Interviewer: The target is the bacterial endoribonuclease YoeB: MGFRLVFSKQALKDARKLEQASLDRKAKKLLKILSENPFQNPPPYETLVGDLTGKYSRRINIHHRLVYKVLEEESTVIVFRMWTHYE

The starting antibody Fv has these heavy and light chains: VH: QVQLVQSGAEVKKPGSSVKVSCKASGYTFNAGPISWVRQAPGQGLEYLGYILPGLGYTNYNDKFKGRVTITADKSTSTAYMELSSLRSEDTAVYYCARTFVTPSGESKNVWGQGTMVTVSS VL: DVVMTQSPLSLPVTLGQPASISCRSSQSLQYLENLNLNYWFQQRPGQSPRRLIYKASNRDSGVPDRFSGSGSGTDFTLKISRVEAEDVGVYYCMQLLEFPRTFGQGTKLEIK

A model of the two together, with the target as the first chain:
Amino acid sequence: MGFRLVFSKQALKDARKLEQASLDRKAKKLLKILSENPFQNPPPYETLVGDLTGKYSRRINIHHRLVYKVLEEESTVIVFRMWTHYE
Amino acid sequence: QVQLVQSGAEVKKPGSSVKVSCKASGYTFNAGPISWVRQAPGQGLEYLGYILPGLGYTNYNDKFKGRVTITADKSTSTAYMELSSLRSEDTAVYYCARTFVTPSGESKNVWGQGTMVTVSS
Amino acid sequence: DVVMTQSPLSLPVTLGQPASISCRSSQSLQYLENLNLNYWFQQRPGQSPRRLIYKASNRDSGVPDRFSGSGSGTDFTLKISRVEAEDVGVYYCMQLLEFPRTFGQGTKLEIK
């Protein structure tokens, strides 16, 4: 039982950046949470607004966020981003 | 196989409430959402909301302005939809439905037989 | 809410002939490359709805191969290559892009 994870092309690029920076452990933990219960709290998540309405965000660390959408009737989580550009 | 069996037809007076049950069998109750859809006589399909039984999360169509409550009882593998402050325009067949995704990524969709709710004075 | 508009609303068809039903959404249902959140349902007289097509083009198991779905973005089509008597009923398109899930008005398919 659980949710299938689907990644955008950008999210796959973000995942490689996190792995290269040795920051991928927290992202992997959050992805496991999403696959089991995308609404689990804690850890907290935010409901996004504006152009991102219908999507959610969870903090990977102080710099990076995991941005996703839940397709409940398809038991699918679509991951859009895992990297916030700071530099 | 996977089945959804709903409670029987109901006749209600305006202002009352109705609670329709949906018993799931043939697959784990926590495997995915149970959704509720209604159809007034001669009309199209209208979405009410869903529950994720394993997680307890619900979401409701704002059109019903808090008149809909969807619950689940894991011990009996049964979901419920309660509609309050009934009006004649709530006369409809109420369906429950489920969608699951297999390990291979295949989506499966199952509907209950429907429950006729008639609201009349 | 995302509005789903079907055409035609009434579709008389001769047995053995093809049928085509169009559905247009008020906003793009394409969420990722090759992921369109469009779905098709059939409701035979006196029966519950039955899903035929998920994610625009995937046929549910047990659905005859004469049914096919296509389209992307805002425009989607359900086709029946050769209509049979058992295909009589109402066909609905639906979107899963945003809550609440919304259906088209329905297309009533009849044998003429």
């Amino acid at each position: 039982m659980g949710f299938r994870l689907v990644f955008s092309k950008q999210a796959l690029k973000d995942a490689r950046k996190l792995e290269q920076a040795s920051l991928d452990r927290k992202a992997k933990k959050l992805l496991k949470i999403l696959s089991e219960n995308p609404f689990q709290n804690p850890p907290p998540y935010e409901t996004l607004v504006g152009d991102l309405t219908g999507k959610y965000s969870r903090r990977i660390n102080i710099h990076h966020r995991l941005v996703y959408k839940v397709l409940e009737e398809e038991s699918t989580v679509i991951v859009f981003r895992m990297w916030t550009h700071y530099e | 196989q996977v089945q959804l069996v709903q409670s029987g037809a109901e006749v209600k007076k305006p202002g009352s409430s109705v609670k329709v049950s949906c018993k799931a069998s043939g697959y784990t109750f926590n495997a995915g959402p149970i959704s509720w859809v209604r159809q007034a006589p001669g009309q199209g399909l209208e979405y009410l909301g869903y529950i994720l039984p394993g997680l307890g999360y619900t979401n409701y169509n704002d059109k019903f302005k808090g008149r809909v409550t969807i619950t689940a009882d894991k011990s009996t593998s049964t979901a419920y939809m309660e509609l309050s402050s009934l009006r004649s325009e709530d006369t409809a067949v109420y369906y429950c439905a489920r969608t699951f995704v297999t390990p291979s990524g295949e989506s499966k969709n199952v509907w209950g037989q429907g429950t006729m709710v008639t609201v009349s004075s | 809410d995302v509005v789903m508009t079907q055409s035609p609303l009434s579709l008389p068809v001769t047995l053995g002939q093809p049928a085509s039903i169009s559905c247009r959404s008020s906003q793009s249902l394409q969420y990722l490359e090759n992921l369109n959140l469009n779905y098709w349902f059939q409701q035979r007289p006196g029966q519950s709805p039955r899903r035929l097509i998920y994610k625009a083009s995937n046929r549910d198991s047990g659905v005859p191969d004469r049914f096919s779905g296509s389209g992307s973005g805002t425009d989607f089509t359900l086709k029946i290559s050769r209509v049979e008597a058992e295909d009589v009923g109402v066909y609905y398109c639906m979107q899963l892009l945003e809550f609440p899930r919304t259906f088209g008005q329905g297309t009533k398919l009849e044998i003429k």

Designer: Every structure and outcome here comes from comparing computer predictions of the interface, and none is measured.

Interviewer: With each chain numbered sequentially, what does light L96D, in CDR-L3, do?

Designer: It scores below the starting design, which remains the template. Neither version settles into a reliable position on the target, so contacts cannot explain the cost of trading a hydrophobic side chain for an acid.

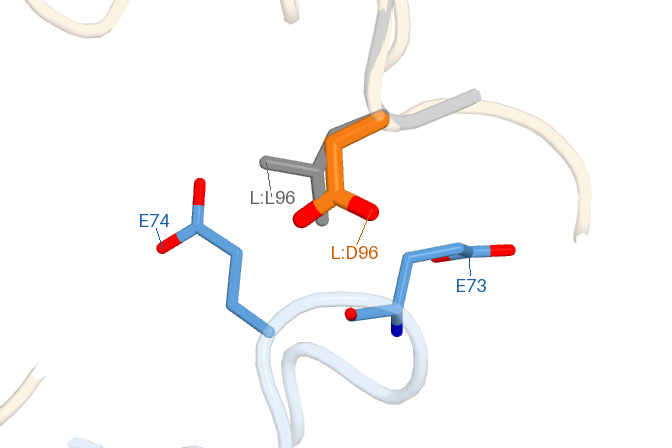
Light L96D near target E73 and E74, with the old binder laid onto the new pose, the old side chain in gray, the new in orange and target residues in blue. Throughout, dashed lines are the polar contacts of just the one model drawn; some don't hold up in repeat predictions, and the text doesn't count them.

Interviewer: What about heavy S35H together with heavy L52A?

Designer: That mutant is predicted to bind worse, and the template stays. It adds bulk in CDR-H1 and removes some in CDR-H2, but without a dependable pose or separate mutants, I cannot blame either replacement.

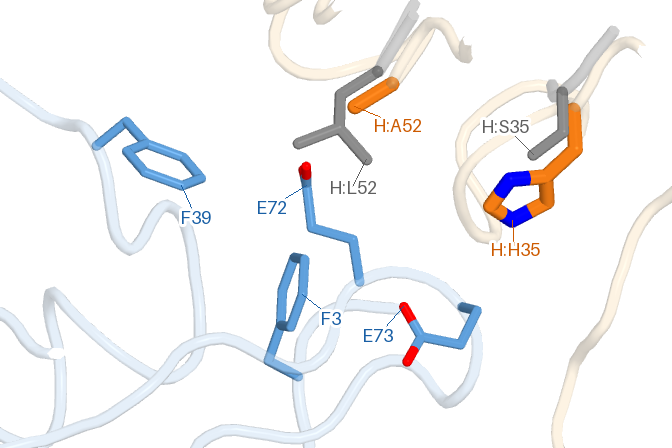
Heavy S35H and L52A, with target F3, F39, E72 and E73.

Interviewer: And heavy G32N, in CDR-H1?

Designer: It scores below the template and is dropped. Asparagine adds a polar side chain where glycine has none, but the binder's placement is still uncertain, so the reason is unknown.

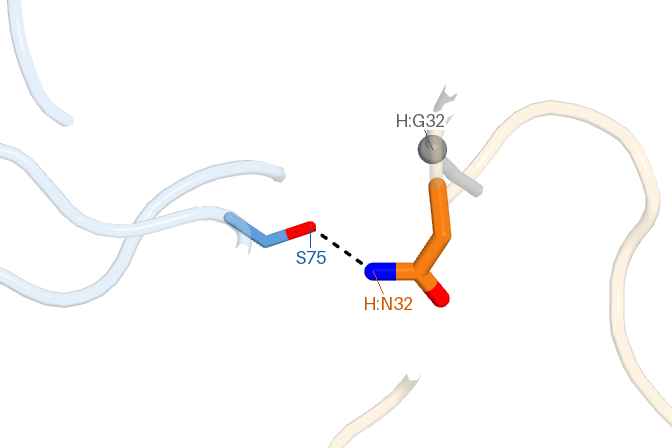
Heavy G32N, shown with target S75.

Interviewer: How does heavy L52N fare alongside light L97V?

Designer: The pair scores above the template and takes its place. There is now a credible pose. Heavy N52, in CDR-H2, rests against target E72 and hydrogen-bonds to it, a bond that leucine's side chain cannot make. Light V97, in CDR-L3, forms a backbone hydrogen bond to target K69. An amide plausibly suits the acidic neighbour better, but the two replacements share the credit.

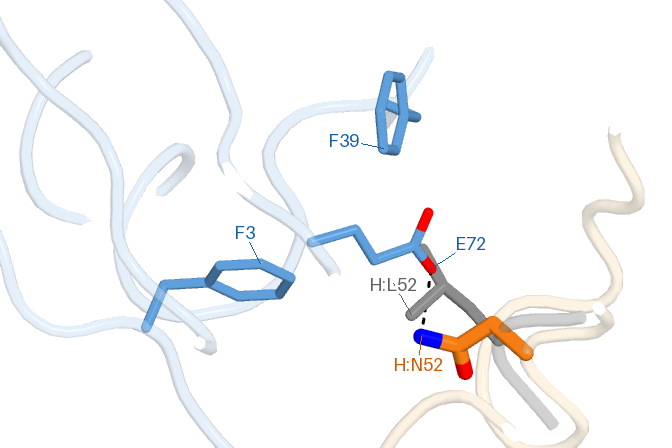
Heavy L52N beside target F3, F39 and E72.

Interviewer: What happens with heavy Y57R, also in CDR-H2?

Designer: It is predicted to bind far better and becomes the template. The tyrosine lies against target F39. Arginine keeps that contact and also reaches target E72, forming a salt bridge. Its long stem can cover an aromatic ring while its charged tip meets an acid, which probably explains the gain.

Elsewhere, heavy Y50 gains contact with target E73. Heavy N52 and T99 lose their packing against target E72 and E73 respectively, and light R51 loses a salt bridge to target E74.

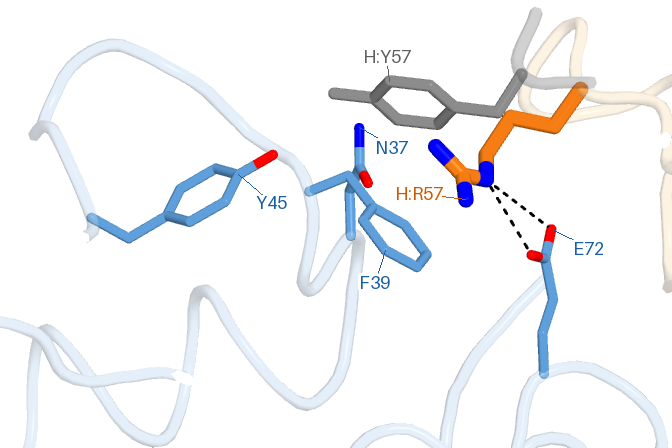
Heavy Y57R among target N37, F39, Y45 and E72.

Interviewer: In CDR-L1, what does light Y31W do?

Designer: It scores about level with the template, so tyrosine stays. Both rings sit against target K69, I78 and F80, but tryptophan lacks the tyrosine's hydrogen bond to K69. Either that bond contributes little or the larger ring makes up for it.

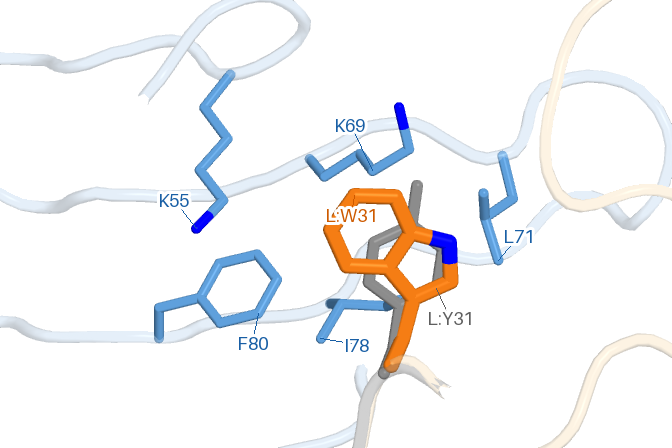
Light Y31W with target K55, K69, L71, I78 and F80.

Interviewer: And light E33P, in the same loop?

Designer: Predicted binding is essentially unchanged, and the template is kept. The glutamate's salt bridge to target K9 disappears, and proline finds no lasting partner, while light Y31 picks up contact with target L71. The salt bridge seems dispensable here.

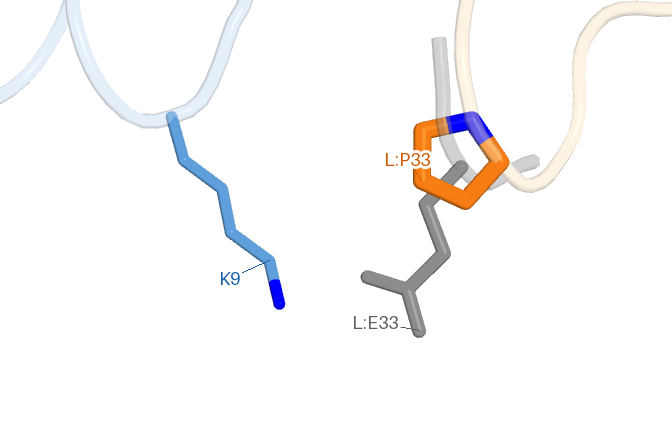
Light E33P and target K9.

Interviewer: How about light Y39I?

Designer: This mutant scores below the template and is set aside. The tyrosine, in CDR-L1, leans on target E74 and hydrogen-bonds to it, whereas isoleucine only grazes it. Light L96 also loses contact with target E73. Heavy N52, T99 and V101 gain contacts with target E72, E74 and R4 respectively, but these apparently do not compensate. The shorter, branched side chain may simply lack the reach.

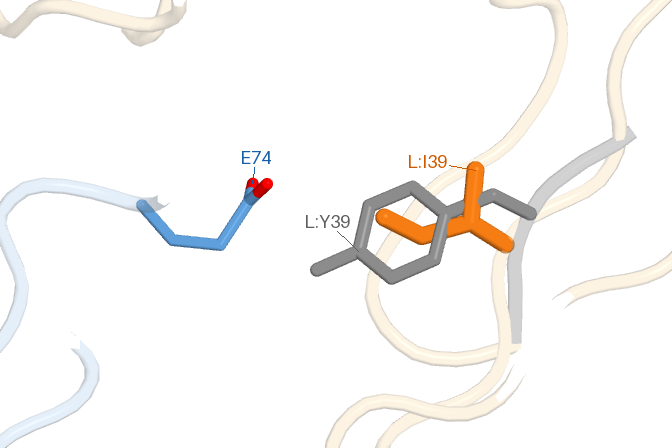
Light Y39I next to target E74.

Interviewer: What comes of combining heavy R57V and light Y39H?

Designer: The combination is predicted to bind far worse, so neither is kept. In the template, heavy R57 engages target F39 and E72, and light Y39 engages target E74. The mutant has no trustworthy pose at all. Valine lacks arginine's length and charge, and histidine is smaller than tyrosine, so two anchors may weaken together, though their shares cannot be separated.

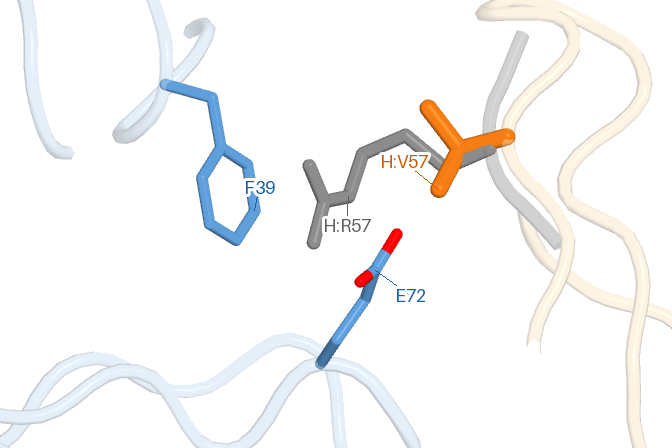
Heavy R57V near target F39 and E72, with the mutant laid onto the earlier design's pose.

Interviewer: And heavy P33V with light Y39F?

Designer: That scores above the template, and both carry forward. In CDR-H1, heavy P33 touches only target E72, while valine touches E73 as well. Light F39 gives up the hydrogen bond to target E74 but keeps its ring against that residue, and heavy S107 now hydrogen-bonds to it. Heavy N52 also regains packing with target E72, and heavy V101 meets target S75.

Given the isoleucine result, I infer that a large ring matters more than the hydroxyl at light 39. Still, neither replacement is isolated as the source of the gain.

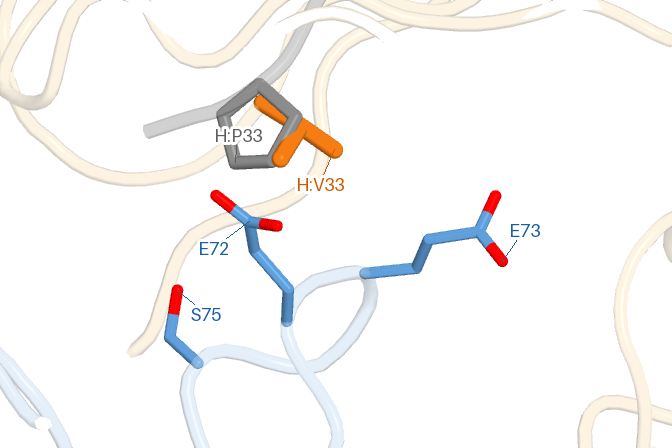
Heavy P33V with target E72, E73 and S75.

Interviewer: What does heavy P103S do in CDR-H3?

Designer: It scores about the same, leaving the template as it is. Neither proline nor serine makes a consistent contact with the target. Heavy V101 loses touch with target S75, which suggests that contact is minor.

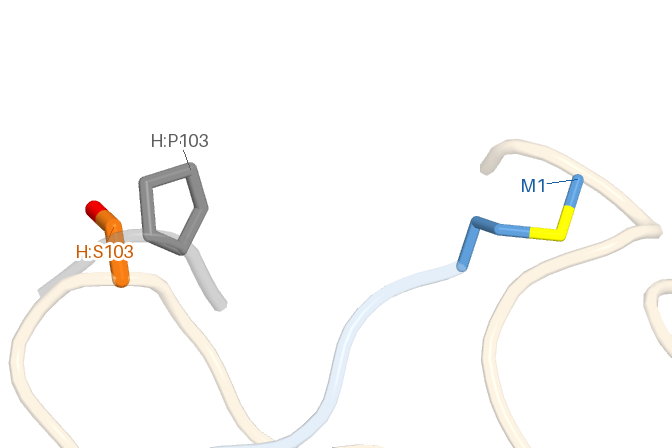
Heavy P103S, shown with target M1.

Interviewer: How does heavy Y50A perform with light F99P?

Designer: The prediction is for worse binding, and the pair is dropped. Heavy Y50, in CDR-H2, hydrogen-bonds to target E72 and lies across E72 and E73, and alanine does neither. Light F99, in CDR-L3, only brushes target E73, and proline holds no contact.

The losses spread to heavy Y47's hydrogen bond with target E73, heavy N52's packing with target E72 and heavy L55's with target N37. Removing the tyrosine looks the likelier cause, but the proline could contribute by constraining its loop.

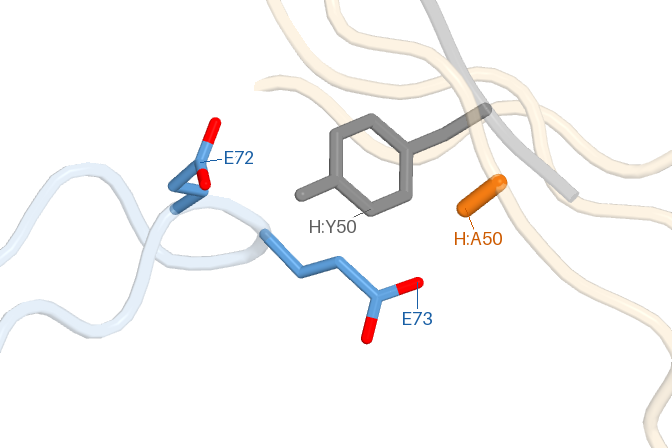
Heavy Y50A beside target E72 and E73.

Interviewer: What does light E33P do on the current template?

Designer: Once again it scores roughly level and is not adopted. Here the glutamate hardly reaches target K9, so little is lost when proline makes no stable contact.

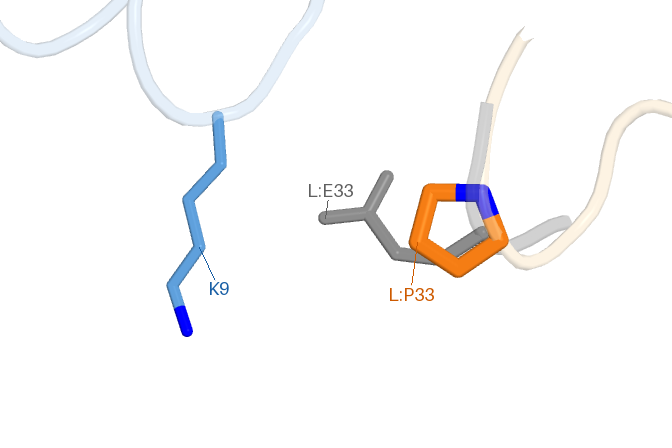
Light E33P near target K9.

Interviewer: And light Y31L?

Designer: It is predicted to bind better and becomes the template. Tyrosine hydrogen-bonds to target K69 and contacts K69, I78 and F80, while leucine nestles against K69 and L71. The backbone hydrogen bond from light V97 to target K69 reappears, and light R51's salt bridge to target E74 drops out, though both come and go between models.

Since tryptophan is neutral here, a smaller aliphatic side chain may let the neighbouring loops sit more comfortably. Touching target L71 is probably not the whole reason, because tyrosine does so in the first light E33P mutant without a gain.

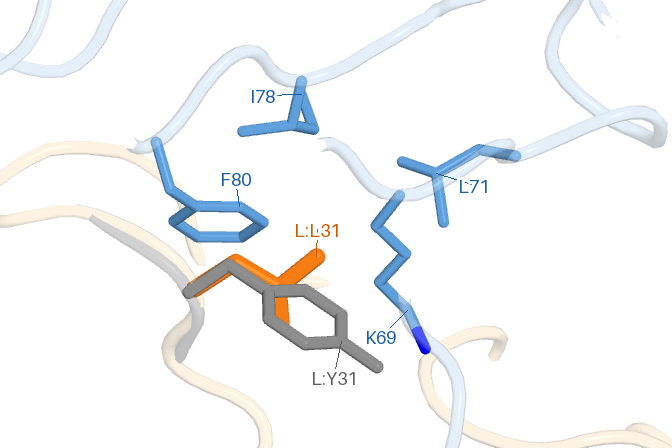
Light Y31L among target K69, L71, I78 and F80.

Interviewer: What about light R101T, in CDR-L3?

Designer: It scores on a par with the template, so arginine stays. A salt bridge to target E73 becomes a hydrogen bond to the same residue, suggesting that a polar partner is enough at this position.

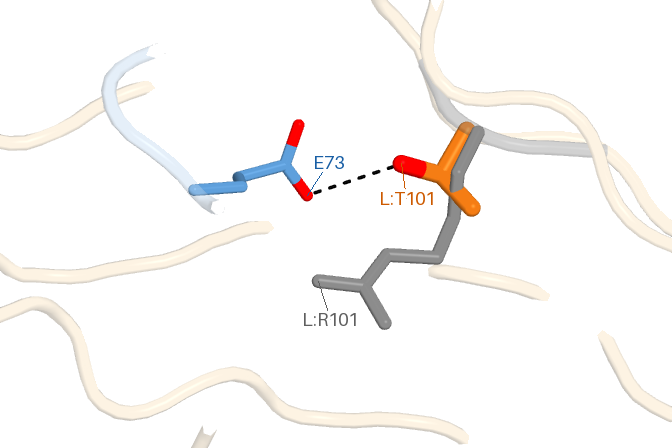
Light R101T with target E73.

Interviewer: Which design ranks highest overall?

Designer: The one carrying heavy P33V, L52N and Y57R with light Y31L, Y39F and L97V. It scores far above the start and has a confidently predicted interface: VH: QVQLVQSGAEVKKPGSSVKVSCKASGYTFNAGVISWVRQAPGQGLEYLGYINPGLGRTNYNDKFKGRVTITADKSTSTAYMELSSLRSEDTAVYYCARTFVTPSGESKNVWGQGTMVTVSS VL: DVVMTQSPLSLPVTLGQPASISCRSSQSLQLLENLNLNFWFQQRPGQSPRRLIYKASNRDSGVPDRFSGSGSGTDFTLKISRVEAEDVGVYYCMQLVEFPRTFGQGTKLEIK

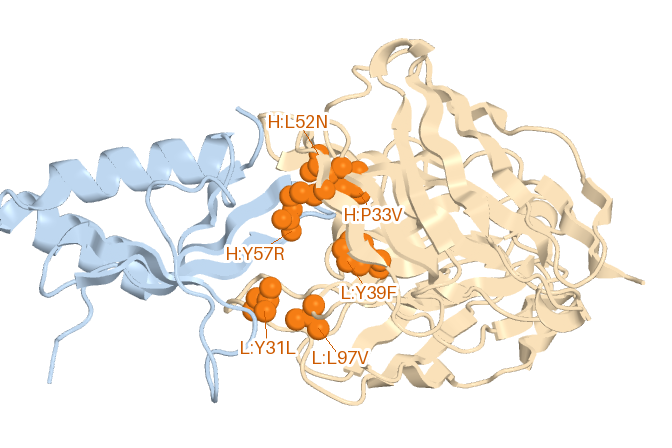
The whole final complex, with the target in pale blue, the binder in pale orange and side chains that differ from the start as orange spheres.

Interviewer: So what does this target want from a binder?

Designer: The predictions favor surrounding its acidic loop, E72 to E74. The clearest preference is arginine at heavy 57, spanning target F39 and E72. Target E72 also takes hydrogen bonds from heavy Y50 and N52, with heavy V33 alongside. Target E73 pairs with framework residue heavy Y47 and with arginine or threonine at light 101, while light L96 and an aromatic ring at light 39 cover target E74.

On the neighbouring strands, the models favor leucines: light L31 against target K69 and L71, light L37 against L71, light L32 against I78 and F80, and light L35 against I78. Of these, only position 31 is compared with alternatives. Light 33 tolerates proline, and heavy 103 tolerates serine.

The predictions argue against light Y39I, and against the pairs that remove heavy R57 or Y50. They also disfavor light L96D, heavy G32N and heavy S35H with L52A, although those results come without a reliable pose.